Substitutions in a minibinder against bleomycin resistance protein

The target is bacterial bleomycin resistance protein: MNSANLSPAIPQLPSGDIEKTAQFMEQKLGFKVVAKMIEHGFLSVKRGSCEIHFWRTASETDAKNLGSQSSCYIRVENVENLFSEFKDRGVVFRYELTRQLWGMNEMQIDDPYLNAIRFGESFE

The starting binder is: MRKQRLTDKQIEDYIYNLKRGDLRFQVMSVIKEAGTDEQYARARRALLEGDFDEMREVLREVYQ

All structures and binding outcomes here are computed predictions, not measurements.

The first mutant is E12W/Y16W, in binder helix 1. E12 has no lasting target contact, while Y16 lies against target R94 and hydrogen-bonds to target D110. The pair ranks far worse than the start, which remains the incumbent. No reliable bound structure emerges. Tryptophan lacks the tyrosine hydroxyl, so losing the bond to D110 is a plausible cause, though W12 could contribute.

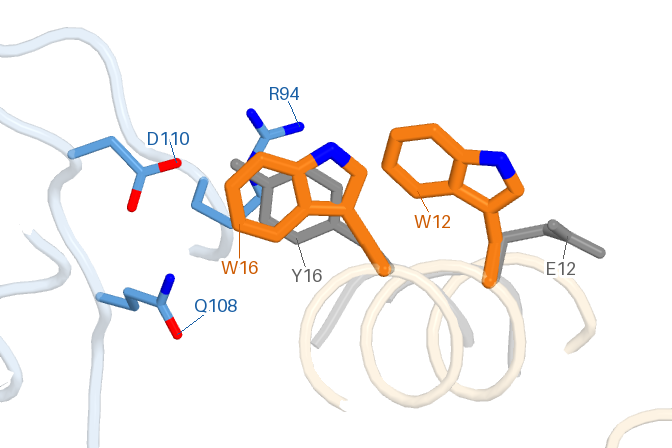
Y16W and E12W near target R94, Q108 and D110, with old side chains gray, new ones orange and target residues blue. Each close-up shows one of several predicted models, with close polar atoms joined by dashes; the text follows the consensus of the predictions, so the two can differ.

D13N/D22P removes two binder acids. D13 in helix 1 forms a salt bridge with target R94 and touches Y95; D22, in the following loop, pairs with target R118 and hydrogen-bonds to S71. The change is computed to be unfavorable. The mutant's placement is uncertain, but neither new residue can offer a negative charge to those arginines, which may explain the loss.

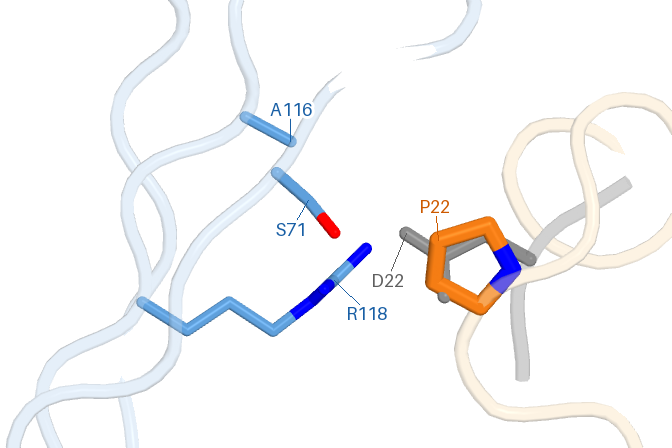
D22P beside target S71, A116 and R118.

D22E/V30P lengthens the acid facing target S71 and R118 and replaces a helix 2 valine resting on target L101. It ranks better and becomes the incumbent. E22 keeps both polar interactions and P30 still meets L101, while binder R20 loses its hydrogen bond to the target G67 backbone. Glutamate may reach its partners more comfortably, but the contacts do not show why the pair helps.

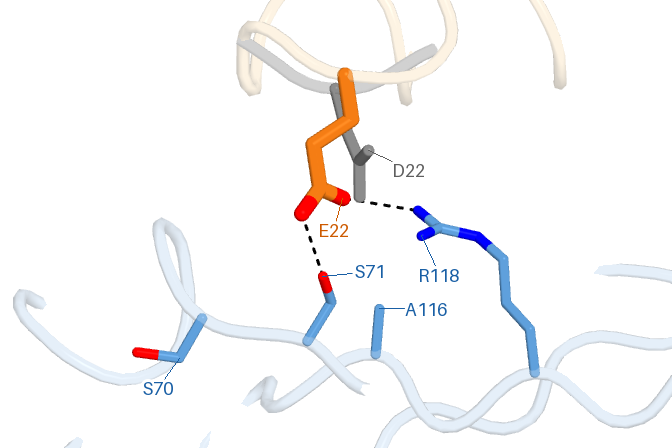
D22E with target S70, S71, A116 and R118.

M1H/Y16M changes the binder's first residue, which has no regular partner, and the tyrosine touching target R94 and D110. The result is strongly unfavorable, with no dependable pose. Methionine supplies neither a flat ring for the arginine nor a hydroxyl for the aspartate, making it the likelier cause.

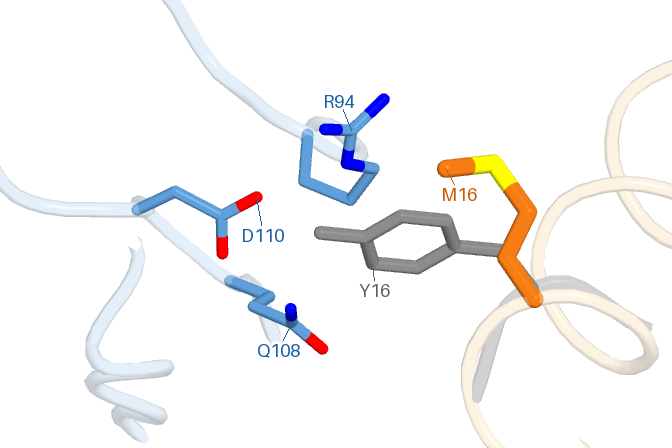
Y16M near target R94, Q108 and D110.

In D13G/Y16W, the old aspartate touches only target Y95 in the incumbent, and the tyrosine engages target R94 and D110. This mutant ranks far worse and cannot be placed with confidence. Beyond the missing hydroxyl, glycine removes a side chain from the interface and may loosen helix 1.

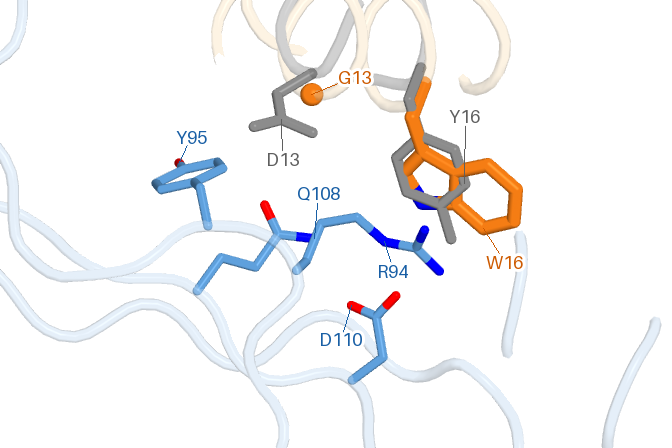
Y16W and D13G with target R94, Y95, Q108 and D110.

Next is Q4K/D13E/Y14F/E22Q. Q4, in the binder's opening loop, touches target L101, and D13 touches target Y95. Y14 in helix 1 hydrogen-bonds to target Q100 and lies against L101 and W102, while E22 engages target S71 and R118. The combination ranks worse. K4, E13 and F14 preserve the packing, but the Q100 bond disappears. Q22 hydrogen-bonds to target R118 and the S68 and S70 backbone, and binder R20 trades its S70 bond for a salt bridge with target D110. The new bonds may not repay the lost charge pair at position 22.

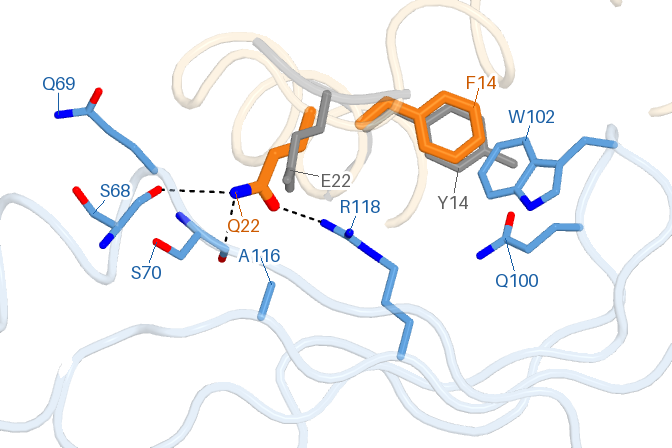
E22Q and Y14F among target S68, S70, Q100, W102 and R118.

Q4H/Q26L replaces two binder glutamines, Q4 against target L101 and Q26, in helix 2, against target W102. It is computed to be unfavorable. Both new side chains keep the same partners, so the contacts leave the decline unexplained.

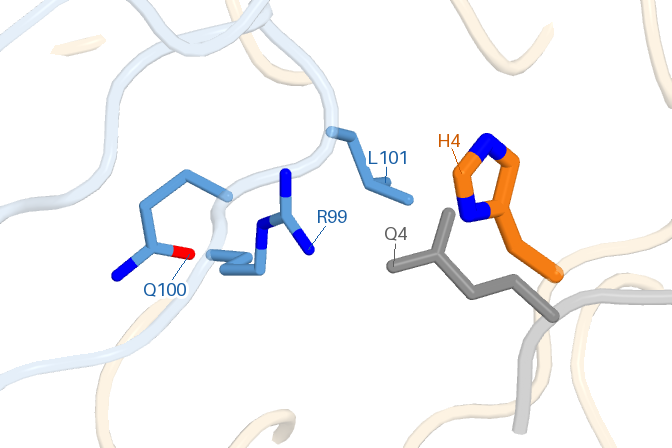
Q4H beside target R99, Q100 and L101.

Q10K/E22M alters a helix 1 glutamine that grazes target T98 and the acid bonded to target S71 and R118. The ranking is far worse. K10 now rests on T98, and M22 lies along target Q69, S70, S71 and A116. Binder D13 and R20 gain salt bridges to target R94 and D110 respectively, though R20 loses its S70 bond. Nonpolar contact at position 22 seems a poor replacement for an acid, although the lysine may share the blame.

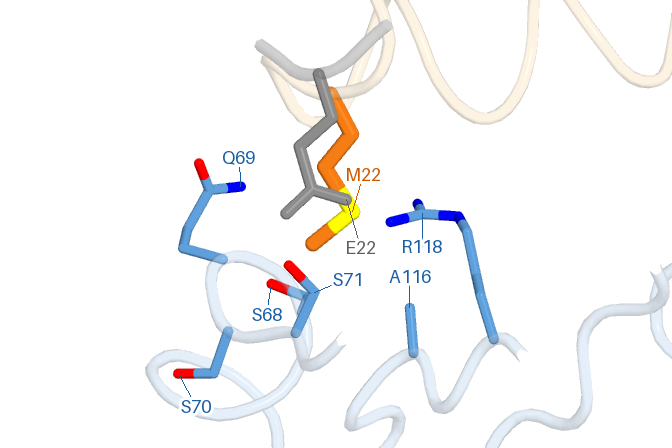
E22M with target Q69, S70, S71, A116 and R118.

L6I/N17D changes a loop leucine touching target L101 and a helix 1 asparagine that hydrogen-bonds to target Q108 and R118. It proves strongly unfavorable in the computation, and the binding geometry is unresolved. An acid near R118 might look attractive, but aspartate cannot donate a hydrogen bond as the amide can, which may matter to Q108. The branching of I6 could also fit poorly.

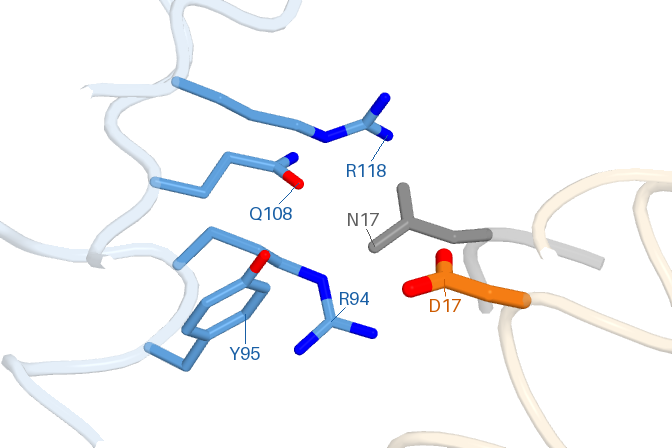
N17D near target R94, Y95, Q108 and R118.

Y14R/Y16F replaces both helix 1 tyrosines, the first facing target Q100, L101 and W102, the second target R94 and D110. It ranks far worse, with no trustworthy pose. F16 keeps the ring but cannot bond to D110, and R14 would bring charge to a largely nonpolar patch; either could be responsible.

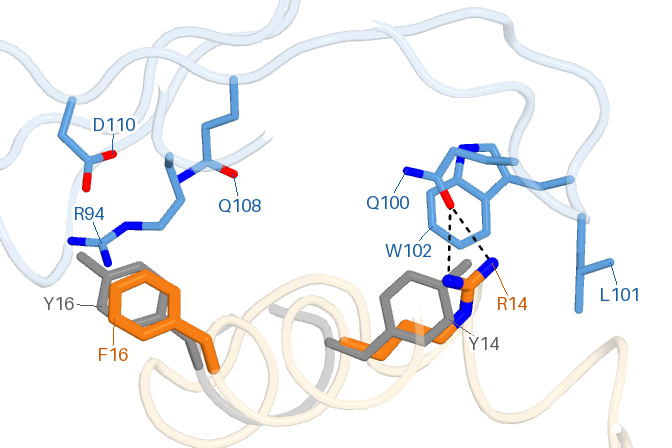
Y14R and Y16F with target R94, Q100, L101, W102 and D110.

M1L/Y16S pairs a substitution at the binder's unengaged first residue with a small side chain in place of the tyrosine on target R94 and D110. The computed effect is strongly unfavorable, and no clear complex is predicted. Serine has a hydroxyl, but is probably too short to reach D110 or cover R94.

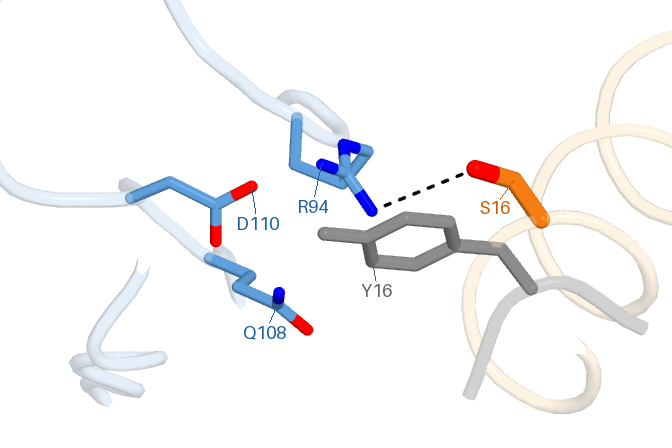
Y16S beside target R94, Q108 and D110.

L23R/Y63W changes a loop leucine lying against target W102 and R118 and a helix 4 tyrosine on target L101. This mutant ranks better, and both substitutions are carried forward. R23 retains the leucine's contacts and adds a salt bridge to target E106. W63 stays on L101, and binder D13 regains its bridge to target R94. Arginine's long stem can pack while its tip reaches the acid, which may outweigh repulsion from nearby R118, though the effect of W63 is not separated.

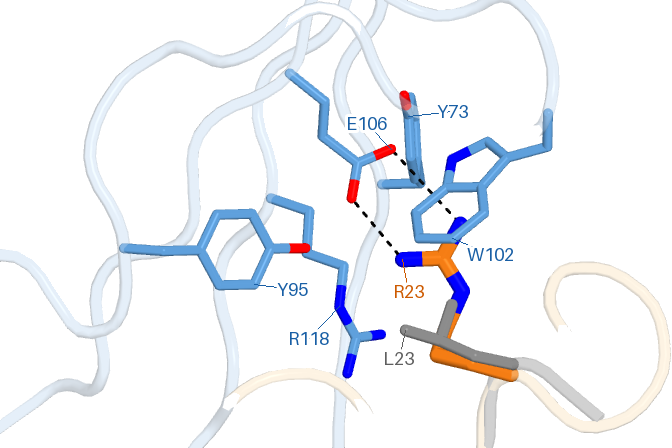
L23R among target Y73, Y95, W102, E106 and R118.

Y14F/N17V/E22I/R23M removes the binder's polar groups that bond to target Q100 (from Y14), Q108 and R118 (from N17), S71 and R118 (from E22), and E106 (from R23). It ranks far worse than the new incumbent and has no reliable placement. Nonpolar side chains would presumably leave this polar target surface without partners.

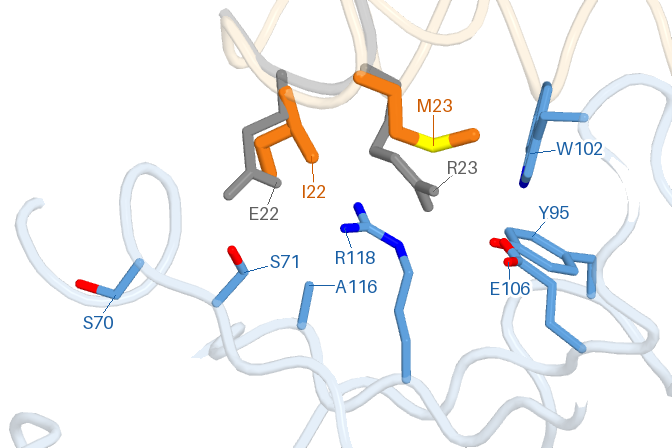
R23M and E22I with target S71, W102, E106 and R118.

R2Y/Y14F/Y16W/R20Q changes the binder's uninvolved R2, the tyrosines bonded to target Q100 and D110, and R20 in helix 1, which hydrogen-bonds to the target backbone at S68, S70 and L114. The set is computed to be strongly unfavorable. Y2 finds no steady partner. F14, W16 and Q20 keep their packing but lose all those hydrogen bonds, and binder D13 loses its salt bridge to target R94. This suggests that packing alone is insufficient along helix 1.

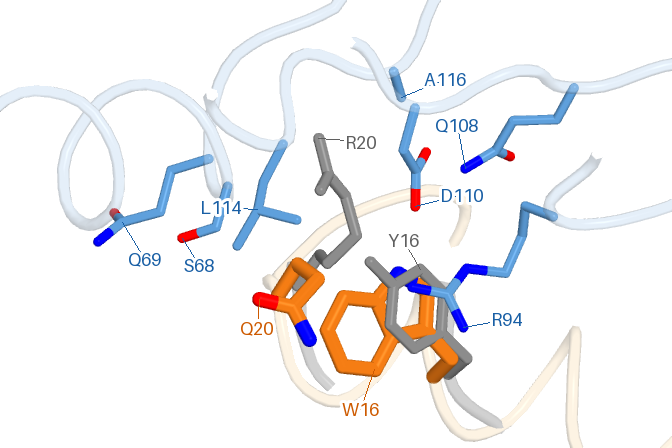
R20Q and Y16W near target S68, R94, D110 and L114.

Q4N/Y14P/Y16N/R23E alters binder residues that meet, in order, target L101, the Q100 to W102 stretch, R94 and D110, and the group of W102, E106 and R118. The mutant ranks far worse, and its contacts cannot be read reliably. Proline may disrupt helix 1, N16 lacks the ring, and E23 would face another acid in E106.

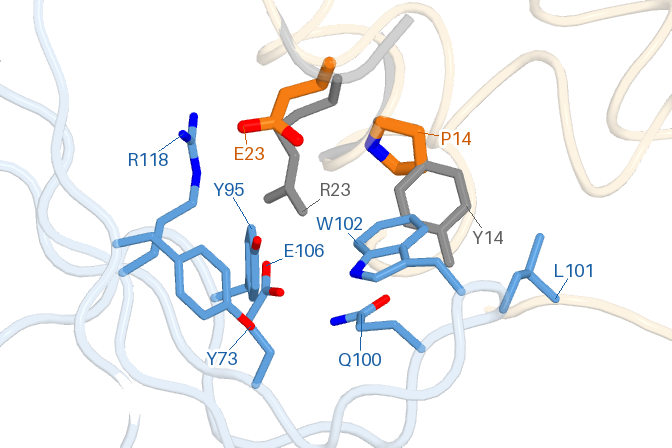
R23E and Y14P, laid onto the earlier design's pose, with target Q100, L101, W102, E106 and R118.

In Q4M/Y14I/Q26E/L48E, the old Q4 touches target L101, Y14 bonds to target Q100 and contacts L101 and W102, and Q26 rests on W102. Binder L48 in helix 3 has no stable target contact. The combination is computed to be favorable and becomes the incumbent. M4 spans Q100 and L101, I14 touches only W102, E26 stays on W102, and E48 remains unengaged. The hydrogen bond to Q100 is thus dispensable in this setting. Methionine's wider packing may compensate, but no single substitution can be credited.

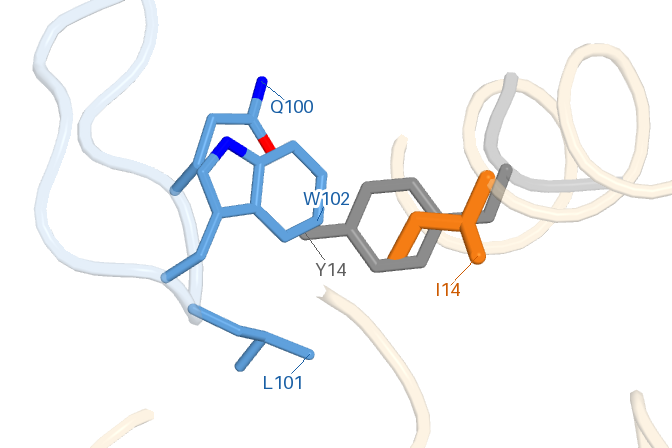
Y14I beside target Q100, L101 and W102.

E22Y/P30K replaces the acid paired with target S71 and R118 and the proline on target L101. It ranks far worse. K30 still meets L101, while Y22 lies against target Y73, E106 and R118 and hydrogen-bonds to E106. Binder V27 gains contact with target W102, but binder R23 leaves R118 and binder R20 loses its bond to target S70. Losing the salt bridge at position 22 again seems to cost more than the new contacts return.

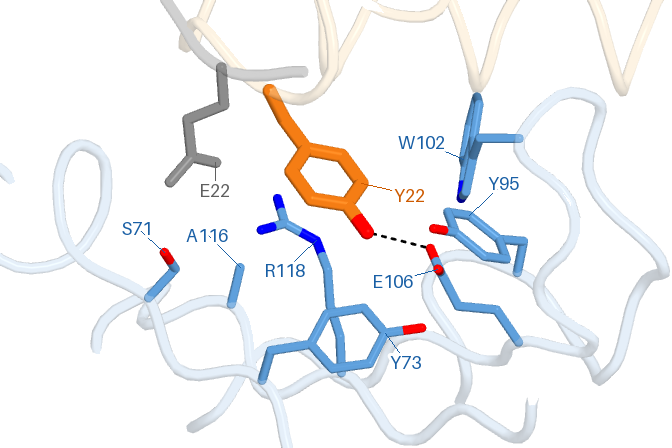
E22Y among target S71, Y73, E106 and R118.

L6F/R20Y/E22K/E26L changes the leucine on target L101, the arginine bonded to the target backbone, the acid paired with target R118 and the glutamate on target W102. The outcome is strongly unfavorable, without a credible pose. K22 would probably repel R118, and tyrosine is unlikely to reproduce arginine's spread of backbone hydrogen bonds.

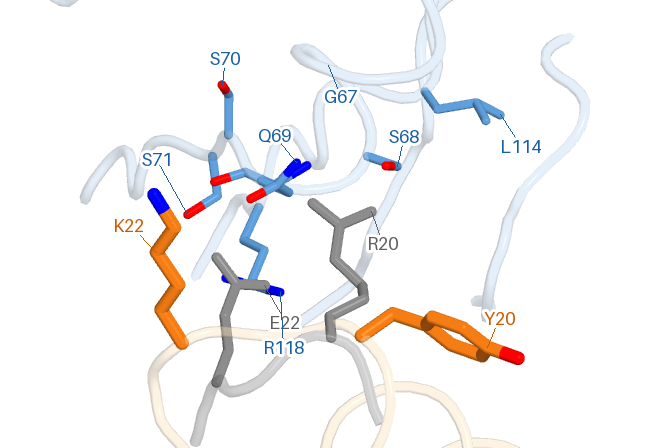
R20Y and E22K, laid onto the earlier design's pose, with target S68, S70, S71, L114 and R118.

The best design carries Q4M/Y14I/D22E/L23R/Q26E/V30P/L48E/Y63W. It ranks far better than the start and has a confidently predicted interface. Its sequence is: MRKMRLTDKQIEDIIYNLKRGERRFEVMSPIKEAGTDEQYARARRALEEGDFDEMREVLREVWQ

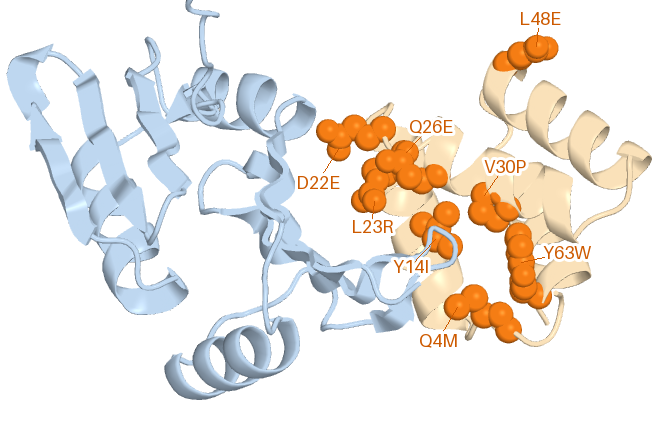
The final complex, with the target pale blue, the binder pale orange and side chains that differ from the start as orange spheres.

The predictions favor a binder that matches this target's polar groups closely. In helix 1, that means Y16 with its ring on target R94 and its hydroxyl at D110, N17 bonding to target Q108 and R118, R20 reaching the target backbone, and D13 near target R94. In the following loop, they favor an acid at position 22 for target S71 and R118, and arginine at 23 for target E106. Around target L101 and W102, the best design packs M4, L6, I14, E26, P30 and W63, and this mostly nonpolar patch appears to accept more varied side chains.

Every mutant combines substitutions, so these preferences by position are inferences. The predictions argue most consistently against replacing binder Y16, removing the negative charge at position 22, and trading the hydrogen bonds of N17 or R20 for packing alone.